Target, a phage tail fiber protein from Enterobacteriaceae (possibly a single domain): MMHLKNIVAGNPKTPDQYQLTKKFGVVWLYDEDGKNWYEEQKNFAADTLKVAYDKSNIIVAINKDASKINPEGRSVVELPDITANRRADVSGRWMYYGEREQIIRRFIHRKNCASK

Starting binder, a 118-residue nanobody: QVQLQESGGGLVQAGGSLRLSCAASGTDISDYTMGWYRQAPGKERELVAGILRKGGKFYADSVKSRFTISRDNAKNTVYLQMNSLKPEDTAVYYCAAFRGSTDTDDYWGQGTQVTVSS

Modelled complex:
Amino acid sequence: MMHLKNIVAGNPKTPDQYQLTKKFGVVWLYDEDGKNWYEEQKNFAADTLKVAYDKSNIIVAINKDASKINPEGRSVVELPDITANRRADVSGRWMYYGEREQIIRRFIHRKNCASK
Amino acid sequence: QVQLQESGGGLVQAGGSLRLSCAASGTDISDYTMGWYRQAPGKERELVAGILRKGGKFYADSVKSRFTISRDNAKNTVYLQMNSLKPEDTAVYYCAAFRGSTDTDDYWGQGTQVTVSS
């Protein structure tokens, strides 16, 4: 399963990419290993969930089409399209737990839920 | 000689769908970044969606959740599936083909009108 971590904007690296920035305004996006977001899109399976999470591990986007996700400042992980993963949403209540490669519900102890 | 022919435009009610096609001749579209642009009266032409030679897709923010670009290399054709159409999507839609080199011209289609009524 694909996992692109800590995606950030970077400069175009080829003349072709430079022309696309000039003509289309493409923002070139790279993960922490230097993998290009647009080149890696083809490596996602069609019927998996693509899950974007922020630096606090909060899920901020879920889509089966990776090209519909805004990855900048985020990480994107590919997960099986199963009930355990489909239950997540972008309410801020769901996190990606990288040590077990799982989606988990946040336990929120604020205000009235859990002063403990 | 590269030619791009758009089709699939028309009149549709808000909330409806259209699929635009752009048939290319005179070249293999796999050598090009293909794009859809639109121009509404009194506005500048704007990018709607693009598909890179290597397959990466990008969209204008205003259409990202509703439109899908695709290509069919066997038919030498690029598509724009437009769902949940809104009156502000009304424009002439243009197909365009670009290379990343400096030795070729950019190619544009004639445009197809999309009109979304409320």

The site on the target comprised the helical residues P15, D16, Q19, L20, K23, F24, Y38, Q41, K42, S67 and K68 and the loop residues V26, W28, I69 and N70. Residues were numbered sequentially along each chain, without an antibody numbering scheme. All structures and binding effects were predicted by computation, and none was measured experimentally.

In the starting complex, binder residues T33, Y37, L47, F58 and F98 surrounded target F24. Binder R53 and D106 formed salt bridges with target D16 and K23, respectively, while binder K64, F67 and T68 hydrogen-bonded to target K68. Every substitution was made in the binder, and each mutant was compared with the parent sequence, meaning the best design up to that point.

Y59E replaced a CDR2 tyrosine that lay against target S67 and K68. It was predicted to diminish binding and was not retained. The glutamate formed a salt bridge with target K68, and binder F58 and K64 gained contacts with target Y38 and the S67 backbone, respectively. An exposed charge pair may have been poor compensation for the packing of the ring.

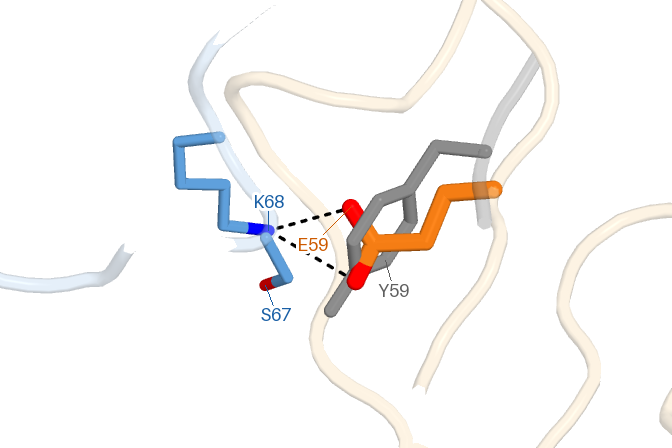
Y59E beside target S67 and K68, with the old side chain in gray, the new one in orange and target residues in blue. Throughout, dashed lines are the polar contacts of just the one model drawn; a bond that most other predictions lack is treated as absent in the text.

G56L added a side chain to a CDR2 glycine that only grazed target Y38 and Q41. A large loss of binding was predicted, and the glycine stayed. The mutant could not be placed on the target with confidence, so its contacts offered no explanation. The position may have lacked room, or required a backbone shape that glycine adopts most easily.

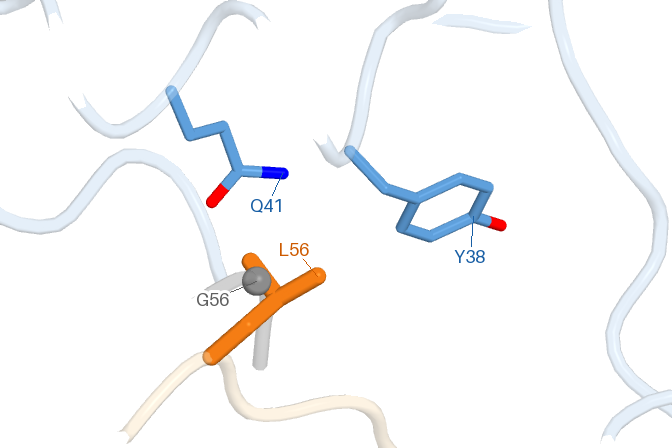
G56L with target Y38 and Q41.

F98Y added a hydroxyl to a CDR3 ring that rested on target K23 and F24. This substitution was predicted to boost binding and entered the parent sequence. The tyrosine kept those contacts and also reached target Q19 and L20, while binder D106 gained packing against target K23. Fuller coverage of this helix face probably accounted for the gain.

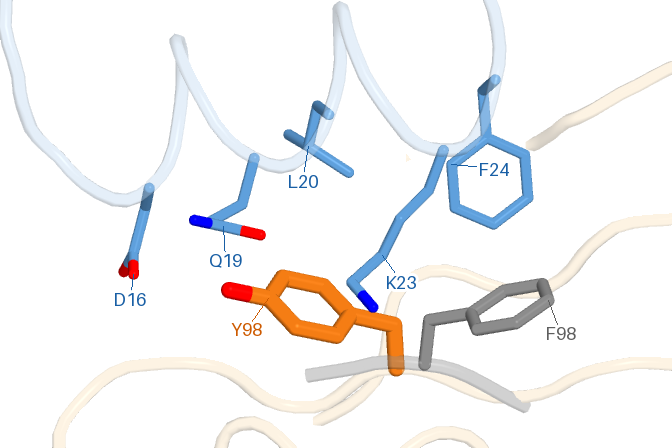
F98Y with target D16, Q19, L20, K23 and F24.

G56L was then made in the F98Y parent sequence, where the glycine still lay at the margin of target Y38 and Q41. Predicted binding again fell sharply, and the mutant was discarded. No reliable pose emerged, suggesting that the improved CDR3 contact could not offset a disturbance in CDR2.

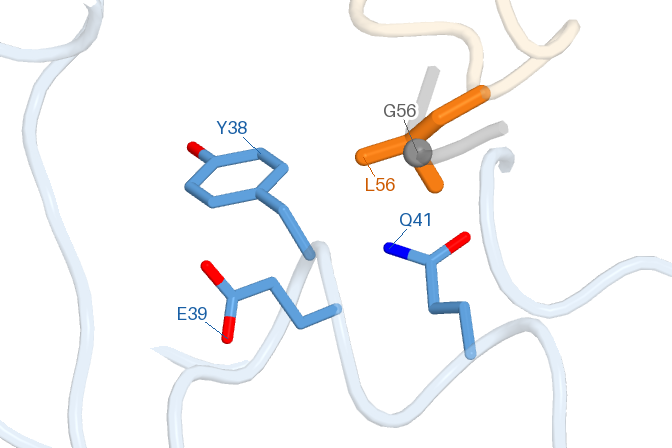
G56L with target Y38, E39 and Q41.

L52I altered the branching of a CDR2 leucine that contacted target W28 and Y38. The change was predicted to diminish binding, and leucine was kept. Isoleucine touched Y38 but not W28, and new salt bridges from binder K54 to target E39 and from binder D103 to target K23 did not compensate. Branching next to the backbone may have fitted this aromatic patch less well.

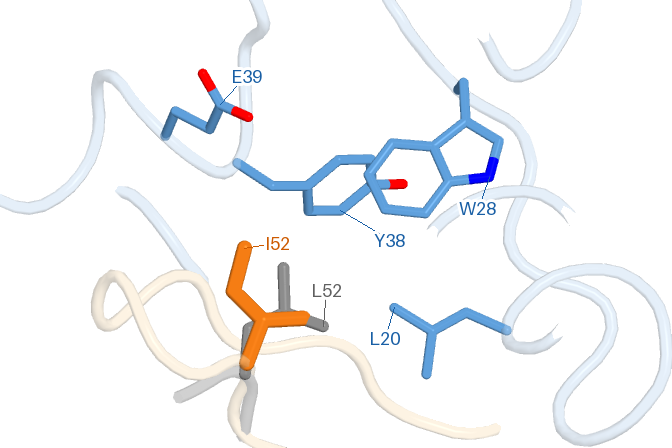
L52I with target L20, W28, Y38 and E39.

One mutant combined F58Y in CDR2 with S101F and D106N in CDR3. In the parent sequence, F58 packed against target F24 and V26, the S101 backbone hydrogen-bonded to target D16, and D106 packed against and formed a salt bridge with target K23. The combination was predicted to diminish binding greatly and was dropped. Y58 touched target V26 and Y38 but left F24, F101 lay against target D16 without the hydrogen bond, and N106 scarcely reached target K23. Any of these losses could have contributed, and their effects could not be separated.

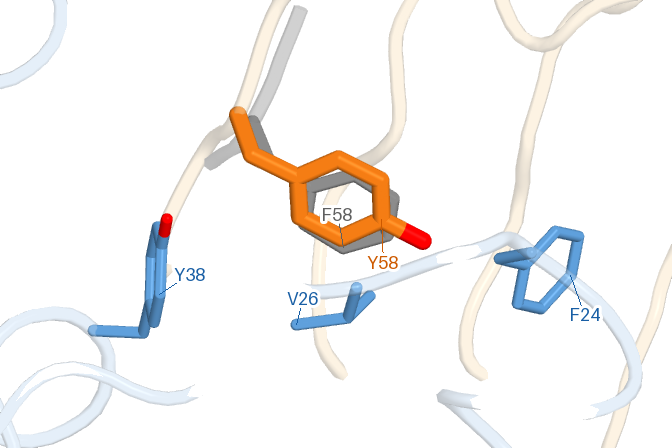
F58Y, from the triple mutant, with target F24, V26 and Y38.

G56V placed a smaller branched residue at the glycine bordering target Y38 and Q41. Binding was predicted to be much weaker, so the parent sequence stood. Valine packed against target Y38, but binder L52 lost target W28 and Y38, and the binder K57 backbone lost its hydrogen bond to target Q41. The added side chain apparently displaced its neighbors from the surface.

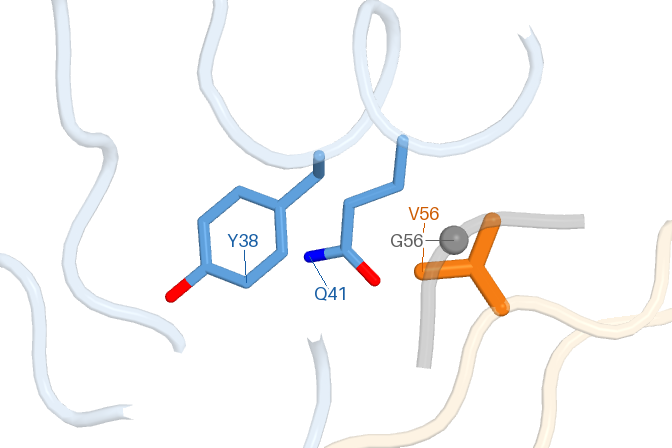
G56V with target Y38 and Q41.

Y59L exchanged the tyrosine on target S67 and K68 for an aliphatic residue. It was predicted to diminish binding and was set aside. Leucine retained only the S67 contact; the backbone hydrogen bonds from binder K64 and F67 to target K68 disappeared, as did the contact of binder L52 with target W28. Together with Y59E, this suggested that the ring supported the lysine in a way that neither charge nor hydrophobicity alone reproduced.

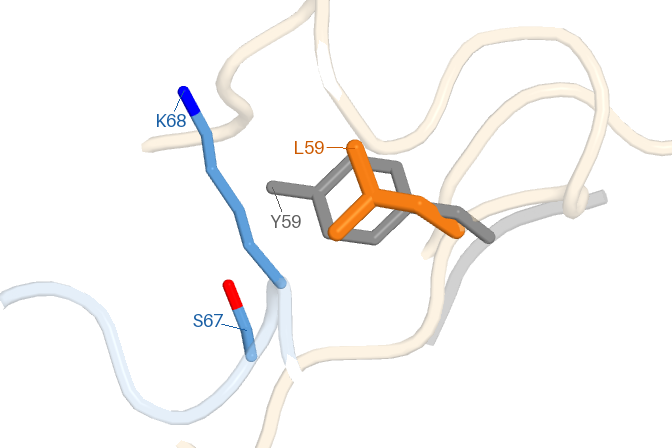
Y59L with target S67 and K68.

K57Q removed the charge from a CDR2 lysine that packed against target S67 and hydrogen-bonded through its backbone to target Q41. The prediction was a steep drop in binding, and lysine was retained. Glutamine preserved both interactions and added a hydrogen bond to S67, while binder F58 gained target Y38 and binder L52 lost target W28. These modest shifts did not explain the size of the effect.

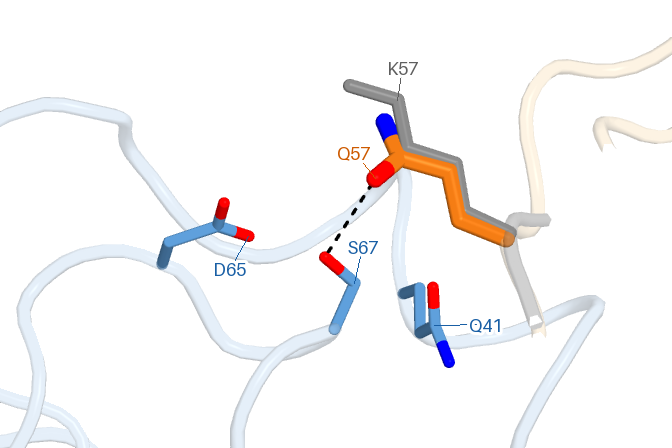
K57Q with target Q41, D65 and S67.

D106M replaced the CDR3 aspartate that lay against target K23 and formed a salt bridge with it. Methionine was predicted to boost binding and was carried forward alongside F98Y. It packed against both target K23 and F24, and the backbone of binder T104 gained a hydrogen bond to K23. Covering the lysine's hydrocarbon stem and the adjacent ring was probably worth more than the charge pair.

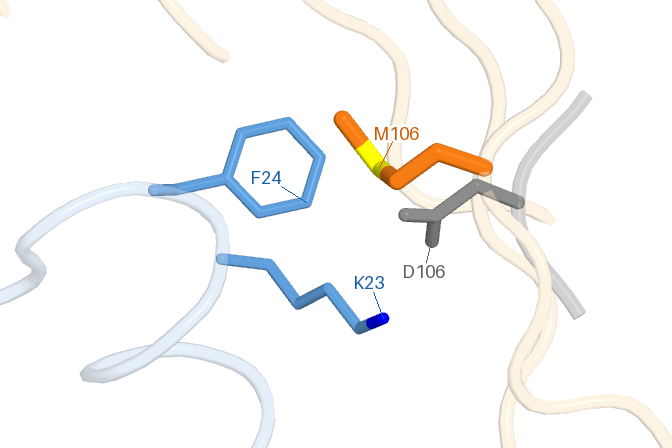
D106M with target K23 and F24.

G56L was introduced into this updated parent sequence, whose glycine remained in slight contact with target Y38 and Q41. It was predicted to diminish binding severely and was not kept. This time the leucine settled on target Y38, but binder L52 lost that residue and binder K57 lost its backbone hydrogen bond to target Q41. The resemblance to G56V supported the idea that a side chain here held CDR2 away from the target.

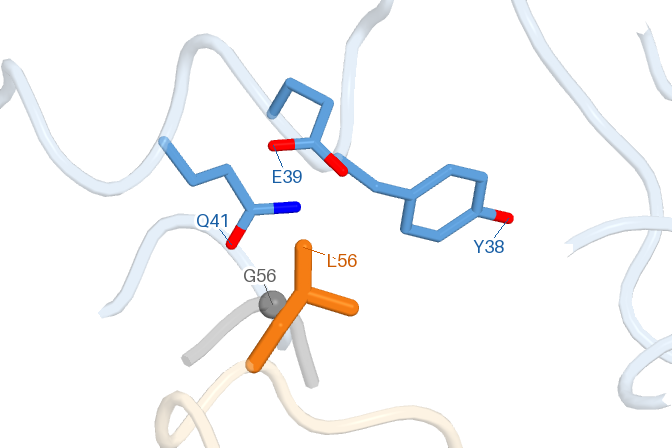
G56L in the F98Y/D106M background, with target Y38, E39 and Q41.

Y98E put an acidic residue in place of the tyrosine spanning target Q19, L20, K23 and F24. Weaker binding was predicted, and the tyrosine remained. Glutamate touched only F24 and made no salt bridge with the nearby K23. Binder S101 and T104 picked up target P15 and Q19, respectively, but this seemingly did not replace the broad aromatic contact.

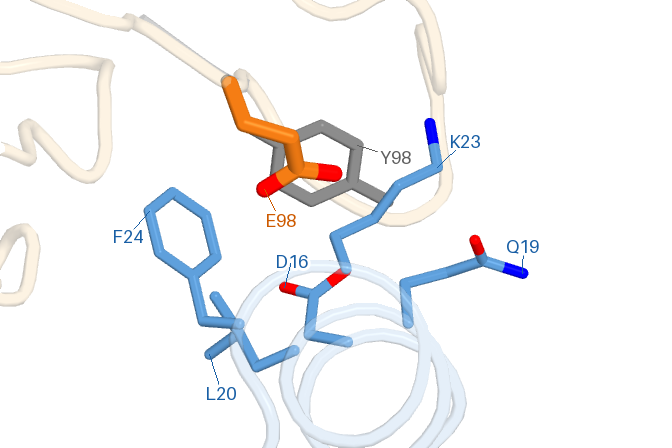
Y98E with target D16, Q19, L20, K23 and F24.

L52F, K57M and F58I were made together in CDR2. Beforehand, L52 contacted target L20, W28 and Y38, K57 engaged target Q41 and S67, and F58 rested on target F24 and V26. This mutant was predicted to diminish binding and was not adopted. F52 added target V26, M57 kept the lysine's contacts, and I58 exchanged target F24 for Y38; the binder S101 backbone also gained a hydrogen bond to target D16. Loss of the F24 contact, shared with the F58Y-containing mutant, was a plausible cause, although no substitution was isolated.

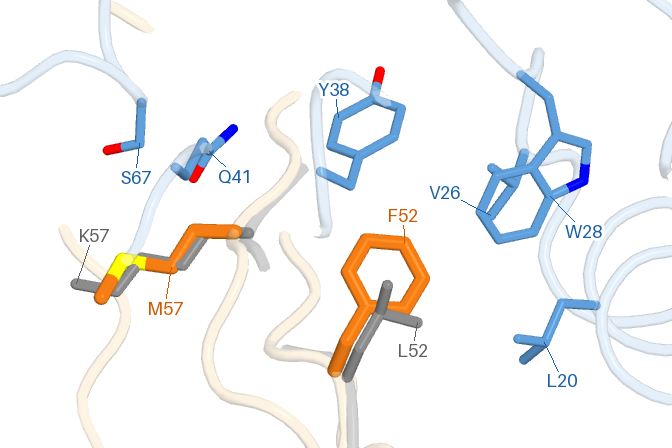
L52F and K57M, from the triple mutant, with target L20, V26, W28, Y38, Q41 and S67.

G100Y installed a ring at a CDR3 glycine that barely reached target D16. Predicted binding was essentially unchanged, as the parent sequence therefore was too. The tyrosine packed against target P15, D16 and Q19. Contact with this largely polar edge may have only balanced the cost of shielding it from water.

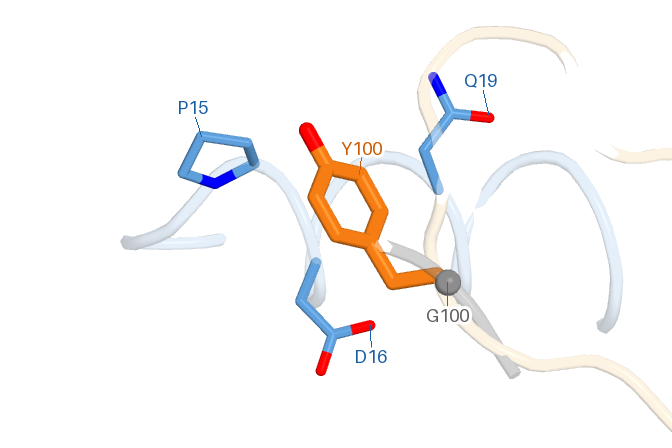
G100Y with target P15, D16 and Q19.

L52A shortened the leucine lying among target L20, W28 and Y38. The truncation was predicted to diminish binding substantially, and it was rejected. Alanine made no persistent contact with the target, presumably leaving the hydrophobic patch unfilled.

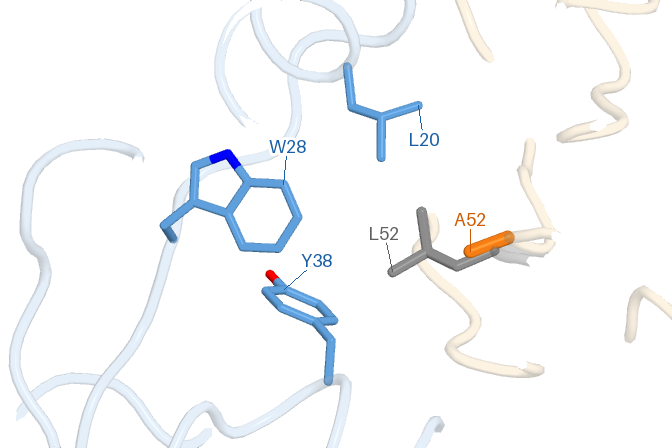
L52A with target L20, W28 and Y38.

S30K introduced a positive charge at a CDR1 serine with no stable target contact. It was predicted to have little effect on binding and was not carried forward. The lysine also stayed clear of the target, consistent with a position outside the interface.

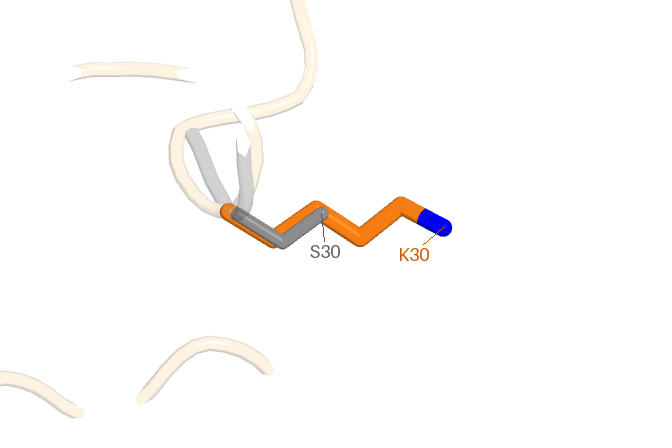
S30K, with no target residue near enough to be drawn.

L52M and K54G in CDR2 were combined with G100Y in CDR3. In the parent sequence, L52 packed against target L20, W28 and Y38, whereas K54 and G100 only brushed target K42 and D16, respectively. Together the substitutions were predicted to boost binding, and all were retained. M52 kept the leucine's contacts and added target V26, G54 remained marginal to K42, and Y100 covered target P15, D16 and Q19. Flexible methionine may have filled the patch better, and removing a lysine near target K42 may have eased repulsion. G100Y had been neutral alone, which pointed to the CDR2 changes or to the combination, but neither L52M nor K54G was tested separately.

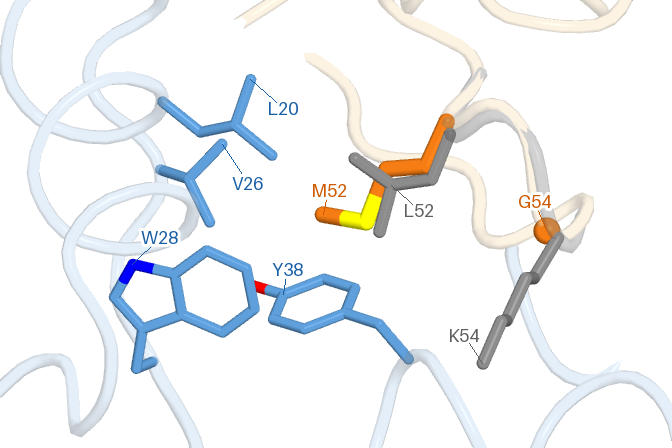
L52M and K54G, from the triple mutant, with target L20, V26, W28 and Y38.

The best design overall carried L52M, K54G, F98Y, G100Y and D106M. Its interface was modelled with confidence, and it was predicted to bind far better than the starting nanobody.

Final sequence: QVQLQESGGGLVQAGGSLRLSCAASGTDISDYTMGWYRQAPGKERELVAGIMRGGGKFYADSVKSRFTISRDNAKNTVYLQMNSLKPEDTAVYYCAAYRYSTDTDMYWGQGTQVTVSS

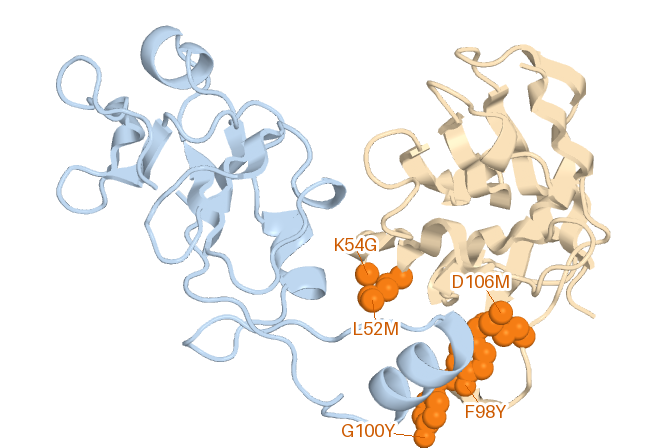
The final complex, with the target in pale blue, the binder in pale orange and the side chains that differ from the start as orange spheres.

Overall, the predictions favored broad packing over target L20, K23 and F24, with tyrosine at binder position 98 and methionine at 106, supported by T33, Y37, L47 and F58. The target patch of L20, V26, W28 and Y38 was best served by a sizeable hydrophobic residue at binder position 52, either leucine or, in the final combination, methionine. They also favored keeping binder G56, K57 and Y59, which accompanied the hydrogen bonds to target Q41 and K68; binder R53 remained paired with target D16 but was never varied. Changes to avoid, on these predictions, were a bulky side chain at binder position 56, a short or beta-branched one at 52, glutamine at 57, loss of the ring at 59 or 98, and possibly any change that moved 58 off target F24. Added salt bridges and peripheral contacts did not make up for lost packing.